The target is a NIPSNAP family protein from the Terrabacteria group.

Target sequence: MLYELRVYEILPGRMPAMLARLERASEVFRQHGFDIAGVWTEVVDGNPRLIYINVYESLEAQQRQWEAFAQDPAWAAIEADSEEDGPIVAGVTSTFMDPAYFSPLK

Starting nanobody, numbered sequentially along the chain: QVQLQESGGGLVQPGGSLRLSCAASGFISGVVKYRWYRQAPGEEREFVAFIRVKTGSTNYADSVKGRFTISRDNGKNTLYLQMNSLKPEDTAVYFCVAIDFQEGFSWGQGTQVTVSS

Predicted complex (target, then binder):
Amino acid sequence: MLYELRVYEILPGRMPAMLARLERASEVFRQHGFDIAGVWTEVVDGNPRLIYINVYESLEAQQRQWEAFAQDPAWAAIEADSEEDGPIVAGVTSTFMDPAYFSPLK
Amino acid sequence: QVQLQESGGGLVQPGGSLRLSCAASGFISGVVKYRWYRQAPGEEREFVAFIRVKTGSTNYADSVKGRFTISRDNGKNTLYLQMNSLKPEDTAVYFCVAIDFQEGFSWGQGTQVTVSS
Repeated sequence: MLYELRVYEILPGRMPAMLARLERASEVFRQHGFDIAGVWTEVVDGNPRLIYINVYESLEAQQRQWEAFAQDPAWAAIEADSEEDGPIVAGVTSTFMDPAYFSPLK
Repeated sequence: QVQLQESGGGLVQPGGSLRLSCAASGFISGVVKYRWYRQAPGEEREFVAFIRVKTGSTNYADSVKGRFTISRDNGKNTLYLQMNSLKPEDTAVYFCVAIDFQEGFSWGQGTQVTVSS
């Protein structure tokens, strides 16, 4: 399986909105075949970050799933609602990872 | 990948106007949203405005509502920020940002705006 580490830099005071947005979006992600291994928060140098790991069959599947998800009206509505008071995310980094042979997630 | 080039910054008196431009090139078909940010010396980067590509809907920081207007030229892939009634607190480096369908961020290098009292 292919793993994608996504690290979201969150704007000051916007983590509650981010968590609410992702909770609402979880069913839409599931409907588009996203397999989320976990969701975490942290604070680095006073800056809130949200981290989650996605699991895919291939890089090609990752492209198709994101394209379909991005066009889903259900996601568009959730995203627009969450940003009524301004943006939430300041930046995102994505890293693709292969599991080590001994990893409990393969 | 998306490349962004800002222009139109400069020195302006309080109460004046300035129009910033941001030319987008590269893989622009995947862009879903554009933003303007600004950063004053010694301060954190501050959201100014965004525009959604598909709907044209906009959002503004409270500090600039009614004074600034974000817009796009549909045919030229150029983002604009019209800044009216400028104040000394608007002095900053202004950045344009493109956000793609996977939420990837691409930043311009910035253009300096100085409002001198």

Every structure and outcome here is a computed prediction, and none comes from measurement.

The first variant carries G104F in the nanobody's CDR3, and predicted binding is improved. Glycine makes no steady contact, whereas phenylalanine lies against V92 and S94 on a target strand. Covering that surface with a ring apparently outweighs the loss of a salt bridge between the binder's E103 and the target's R6. This variant becomes the working design.

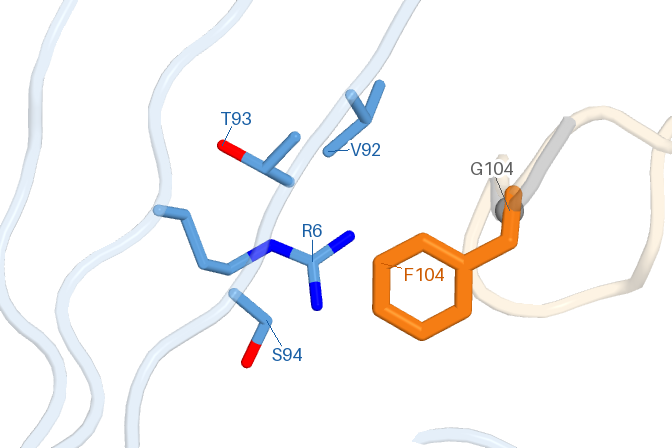
G104F beside the target's R6, V92, T93 and S94, with the old side chain in gray, the new one in orange and target residues in blue. These views use one predicted model apiece and draw its polar contacts as dashes; the text counts only contacts that most of the models share.

Pairing F50N in CDR2 with F105Q in CDR3 is predicted to be neutral. Position 50 stops packing against the target's E83 and P87, while position 105 trades packing along V89, A90 and G91 for a hydrogen bond to A90's backbone. The binder's K33 and R35 gain packing, though R35 and N59 lose hydrogen bonds. These changes may roughly cancel, and the working design keeps both phenylalanines.

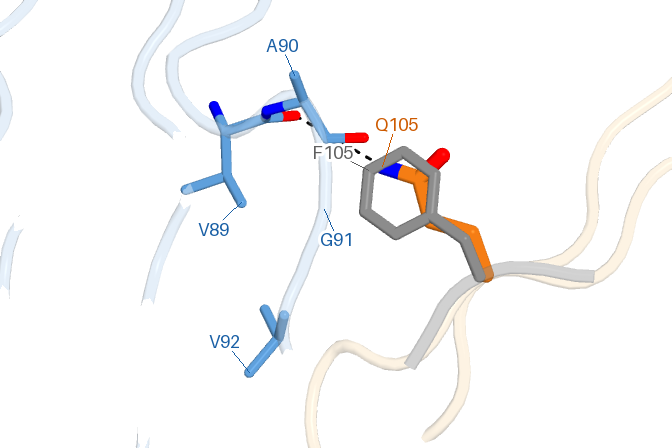
F105Q with the target's V89, A90, G91 and V92.

K33Q in CDR1, combined with the reversion F104G, is expected to give a much weaker binder. The variant cannot be placed reliably on the target. Glutamine lacks the charge for K33's salt bridges to E79 and E83 on a target helix. Since the starting design finds a pose with G104, losing the lysine probably matters beyond losing the ring. Neither mutation is kept.

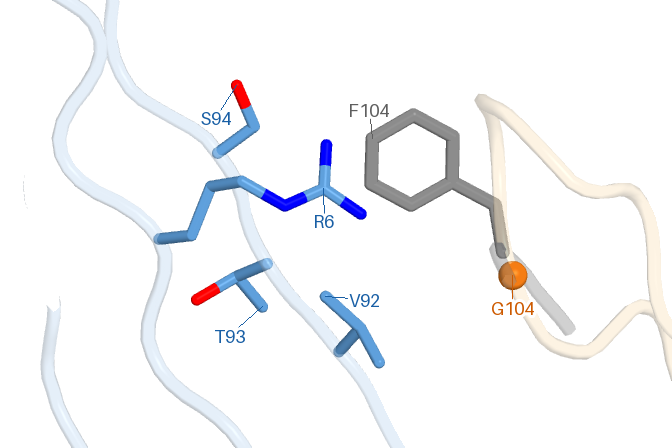
F104G near the target's R6, V92, T93 and S94, with the variant laid onto the earlier design's pose.

Two CDR3 mutations, F101W and F104K, are together predicted to be highly damaging. Tryptophan retains packing on the target's helical E67 and A70 but loses W66. Lysine only grazes R6 and S94, replacing the ring's packing with a positive charge near a target arginine. Either change could be responsible, and both are dropped.

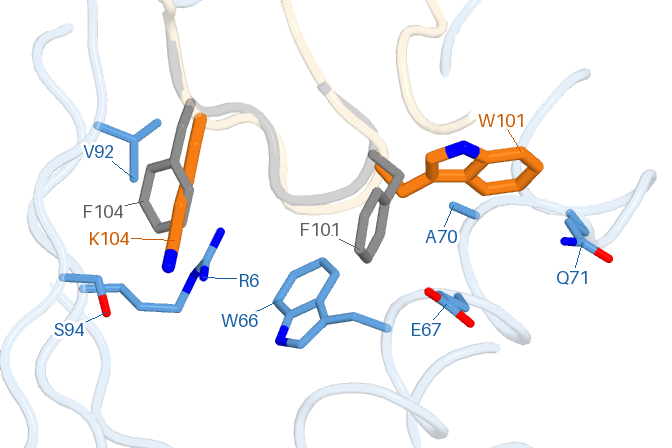
F101W and F104K among the target's R6, W66, E67, A70, V92 and S94.

With N59Y in CDR2 and F101G in CDR3, the variant outperforms the working design in silico. Asparagine hydrogen-bonds to the backbone of the target's E83 and E84. Tyrosine instead bonds to the backbone of D85 and packs along the D85, G86 and P87 loop. Glycine gives up most of the contact at 101, so the tyrosine is the likelier source of the gain. Both mutations enter the working design.

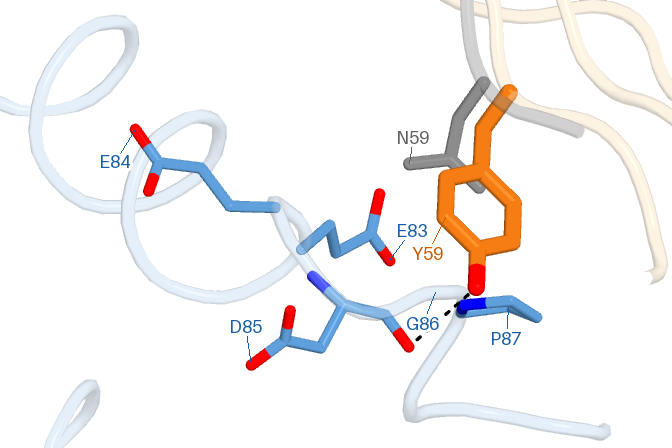
N59Y alongside target residues E83 through P87.

On its own, Y59I sharply reduces predicted binding. Isoleucine merely brushes the target's E83, E84 and G86, and the binder's E103 ends up near the like-charged target residue E79. A short, branched hydrocarbon can supply neither tyrosine's hydrogen bond nor its broad face, which suggests that this loop needs more than hydrophobicity. Y59 stays.

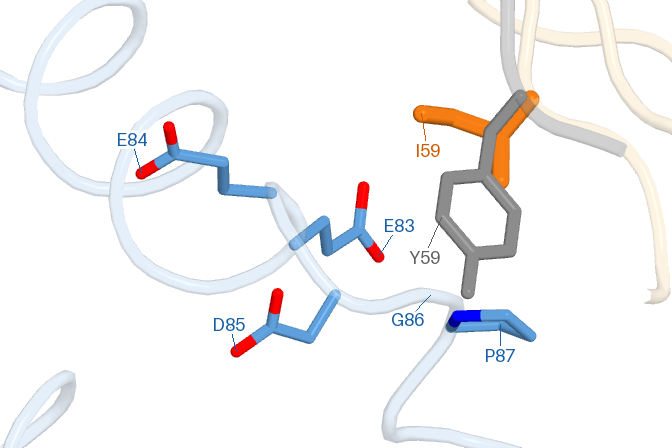
Y59I and the target's E83, E84, D85, G86 and P87.

The CDR3 pair E103R and F105L is predicted to be strongly deleterious, and no dependable pose emerges. In the working design, E103 packs against and hydrogen-bonds to the target's Y8 and forms a salt bridge with R21, while F105 covers V89 to G91. Arginine would bring a positive charge toward R21. That is a plausible cause, as position 105 has already accepted glutamine, but the leucine may contribute. The pair is set aside.

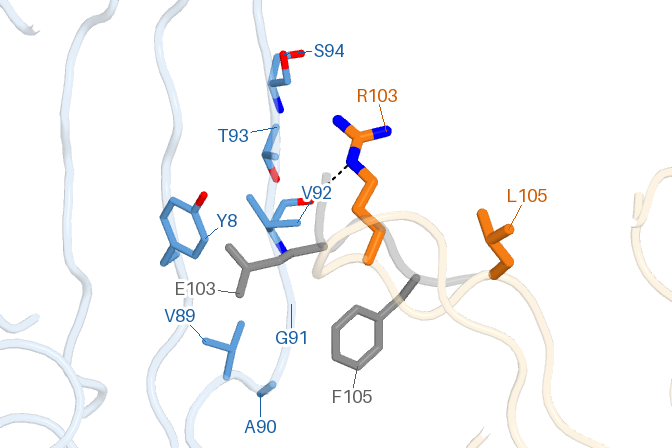
E103R and F105L with the target's Y8 and V89 through S94.

Combining R52P and Y59D in CDR2 also gives a variant that is expected to bind far more weakly. Proline makes no lasting contact, where arginine bridges to the target's E79 and E83 and packs on A80. Aspartate scarcely reaches E83 and adds negative charge beside an acidic stretch. The binder's F50 also leaves the target's P87, and E103 approaches E79. With so much lost, neither mutation can be singled out, and neither is kept.

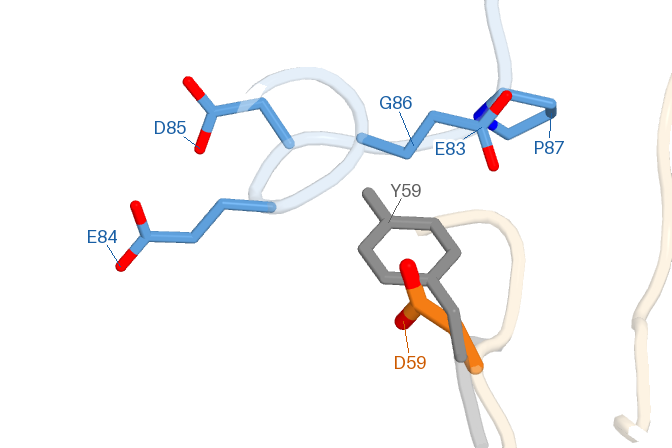
Y59D next to the target segment from E83 to P87.

Shortening a CDR3 side chain with E103D leaves predicted binding essentially unchanged. Aspartate preserves the hydrogen bond and packing with the target's Y8 but loses the salt bridge to R21. That bridge therefore looks dispensable when the acid and its Y8 contacts remain. The working design retains glutamate.

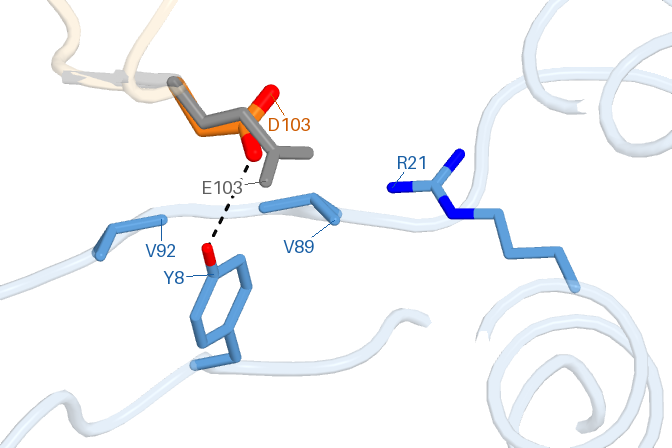
E103D with the target's Y8, R21, V89 and V92.

A variant with R35Q in CDR1 and R52G in CDR2 underperforms in silico. R35 forms a salt bridge with the target's E83 and a hydrogen bond to V89's backbone, whereas glutamine only skims P87. Glycine forfeits R52's contacts, and the binder's E103 again sits near the target's E79. Removing positive charge opposite an acidic helix is a reasonable explanation, though the two mutations' shares are unknown. Both arginines stay.

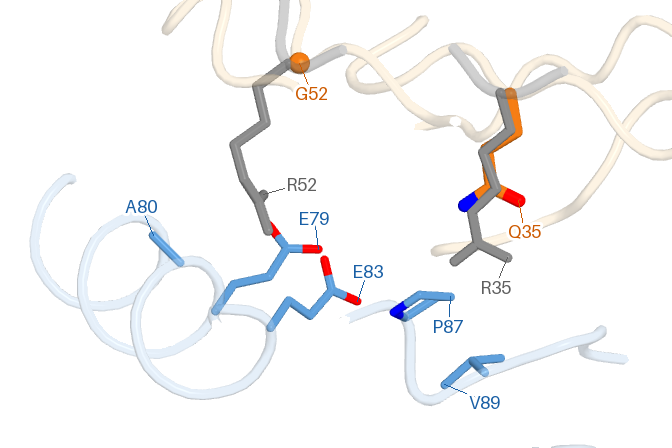
R35Q and R52G facing the target's E79, A80, E83, P87 and V89.

Q102V, in CDR3, is predicted to be very damaging. Valine keeps the main-chain hydrogen bond to the target's R6 and packs on W66 and A70, but it cannot make glutamine's side-chain hydrogen bonds to R6 and Q62. The binder's E103 also loses its bond to the target's Y8. A new backbone bond from the binder's G101 to the target's W75 apparently cannot make up for this polar network, so Q102 remains.

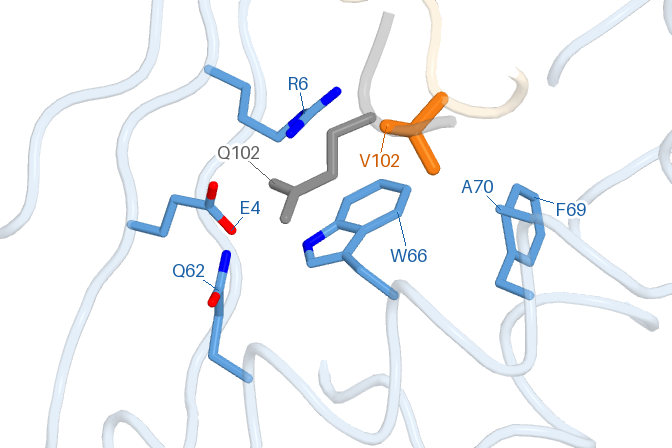
Q102V among the target's E4, R6, Q62, W66, F69 and A70.

Restoring two starting residues with Y59N and F104G greatly reduces predicted binding. Asparagine bonds to the backbone of the target's E84 without packing along the loop, and glycine leaves V92 and S94 uncovered. The result fits the earlier single mutations at both sites, and the working design holds on to its rings.

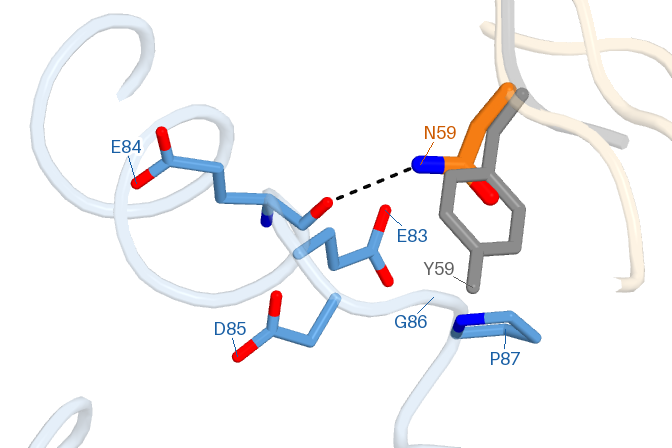
Y59N beside the target's E83, E84, D85, G86 and P87.

The E103L variant is expected to be a weaker binder. Leucine abandons the target's Y8 and R21 and settles against W75 and E79. The binder's G101 gains a backbone bond to W75, but Q102 loses its bond to the target's Q62. Given that aspartate is tolerated, the important loss is probably a polar group that can engage Y8. Leucine is not adopted.

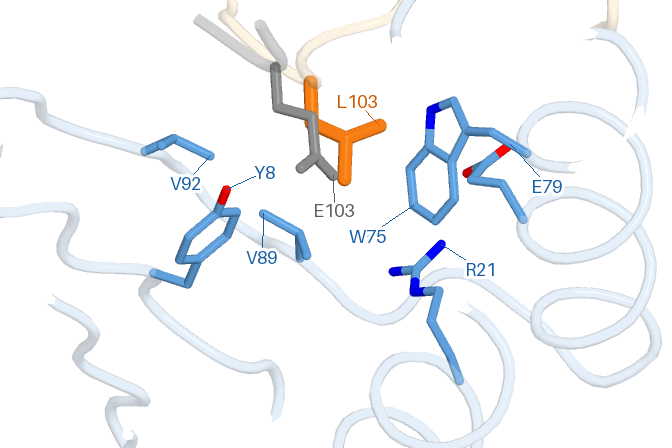
E103L with the target's Y8, R21, W75 and E79.

R52I is predicted to be deleterious. The salt bridges to the target's E79 and E83 disappear, and the nanobody takes a different pose, with isoleucine against the target's Q71. Because this mutation comes alone, it supports the idea that R52 helps position the binder on the acidic helix. Arginine is retained.

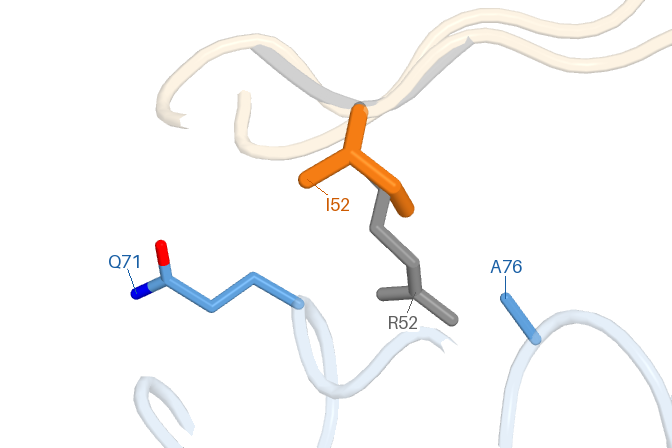
R52I near the target's Q71 and A76, with the old binder laid onto the new pose.

With Q102R, predicted binding is reduced. Arginine preserves the main-chain bond to the target's R6 and the packing on W66, but like valine it lacks the side-chain bonds to R6 and Q62. The binder's G101 and E103 pick up contacts with the target's W75, while F104 comes away from V92 and S94. A long, positive side chain seems a poor fit beside R6, and glutamine stays.

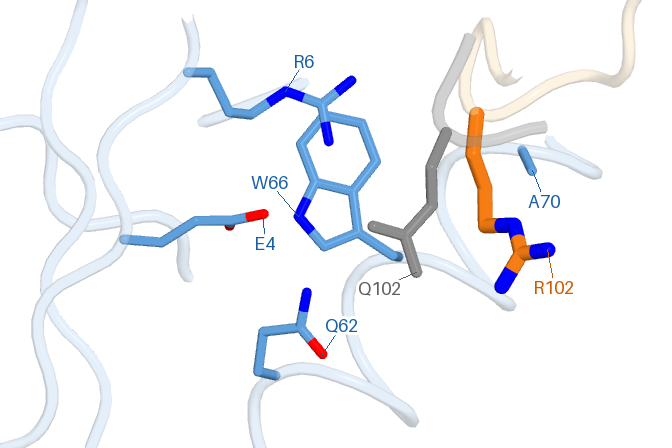
Q102R amid the target's E4, R6, Q62, W66 and A70.

R35M together with F104Q is predicted to be tolerated, performing about as well as the working design. Methionine gives up the bonds to the target's E83 and V89 and barely reaches P87, while glutamine makes only light contact with R6, V92 and S94. The contacts do not explain why this costs so little. Neither R35 nor F104 appears strictly required, although the working design keeps both.

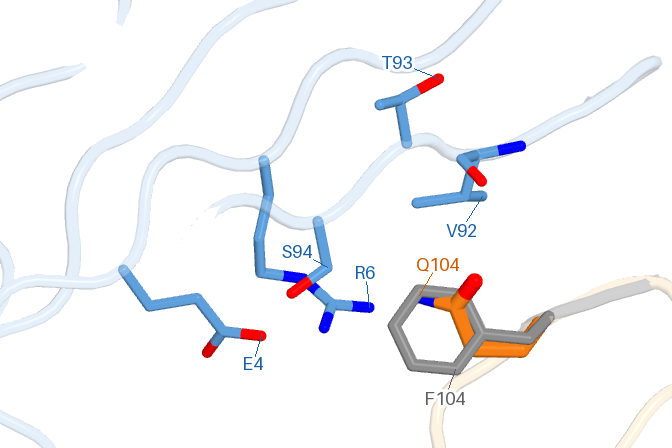
F104Q with the target's E4, R6, V92, T93 and S94.

The chemically conservative pair K33R and F104L underperforms badly in silico. Arginine still bridges to the target's E79 and E83, but it also lies near the positively charged R21. The binder's R35 loses its bridge to E83, and R52 loses E79 and A80. Leucine packs on the target's V92 without S94. The bulkier arginine may disturb the charged cluster, though its effect cannot be separated from the leucine's. Both mutations are discarded.

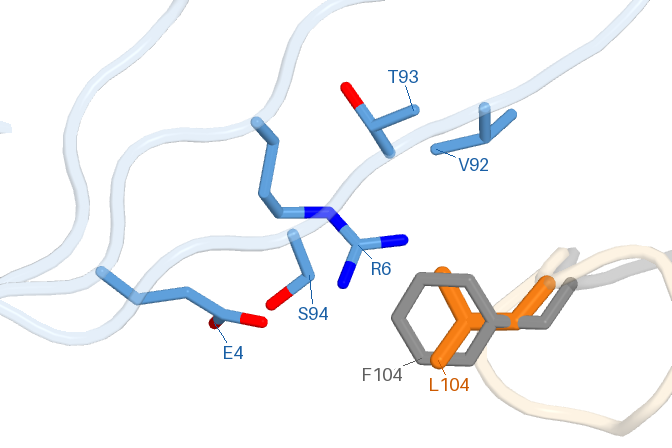
F104L beside the target's E4, R6, V92, T93 and S94.

I28T in CDR1, along with G101I in CDR3, is predicted to be beneficial. Position 28 has no steady target contact before or after. At 101, isoleucine packs against the target's E67 and A70, where glycine only grazes the helix. That renewed packing is the more visible explanation, but an indirect contribution from threonine is possible. Both mutations are carried forward.

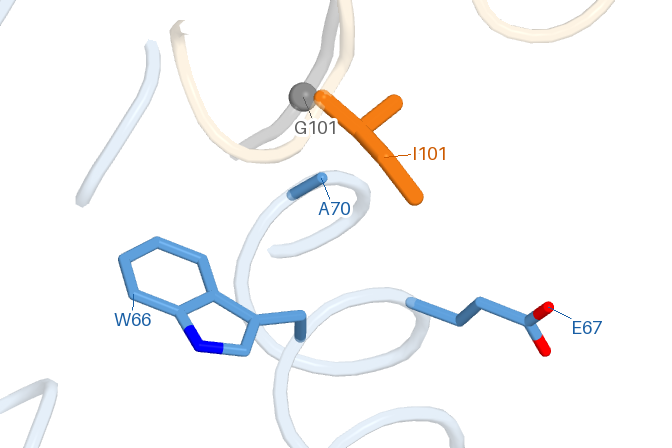
G101I with the target's W66, E67 and A70.

This variant is the best design overall. It differs from the start by I28T, N59Y, F101I and G104F, has a confidently modelled interface, and is expected to be a much stronger binder.

Final sequence: QVQLQESGGGLVQPGGSLRLSCAASGFTSGVVKYRWYRQAPGEEREFVAFIRVKTGSTYYADSVKGRFTISRDNGKNTLYLQMNSLKPEDTAVYFCVAIDIQEFFSWGQGTQVTVSS

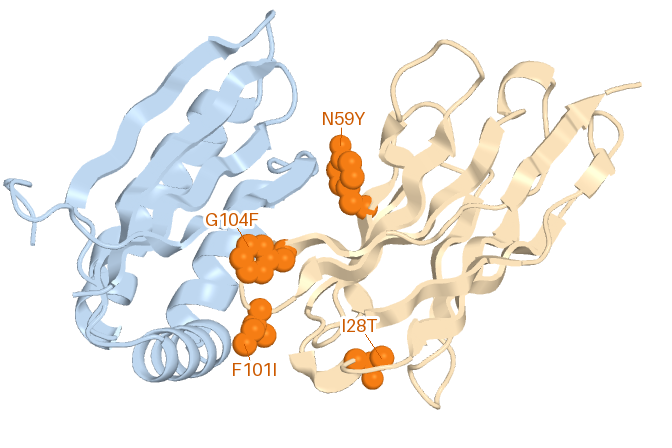
The whole final complex, with the target in pale blue, the binder in pale orange and side chains that differ from the start as orange spheres.

For this target, the predictions favor positive charge opposite the helical E79 and E83, supplied by the binder's K33 and R52. R35 joins them but seems more replaceable. The target's D85 to P87 loop is best served by tyrosine at binder position 59, which offers both a flat ring and a hydrogen bond. The binder's F47 and F50 also pack on P87.

In CDR3, the predictions favor a polar center with hydrophobic flanks. Position 102 does best with glutamine, reaching the target's R6 and Q62, and position 103 with either acid, engaging Y8. On one side, isoleucine at 101 suits the target helix at E67 and A70. On the other, phenylalanines at 104 and 105 cover the target strand from V89 to S94, though each can give way to glutamine in a paired variant.

The changes to avoid, by these predictions, are removing the charge at 33 or 52, shrinking Y59, and replacing the polar side chains at 102 or 103 with hydrophobic ones. Added positive charge near the target's R6 or R21 also appears unfavorable, although much of that evidence comes from paired mutations.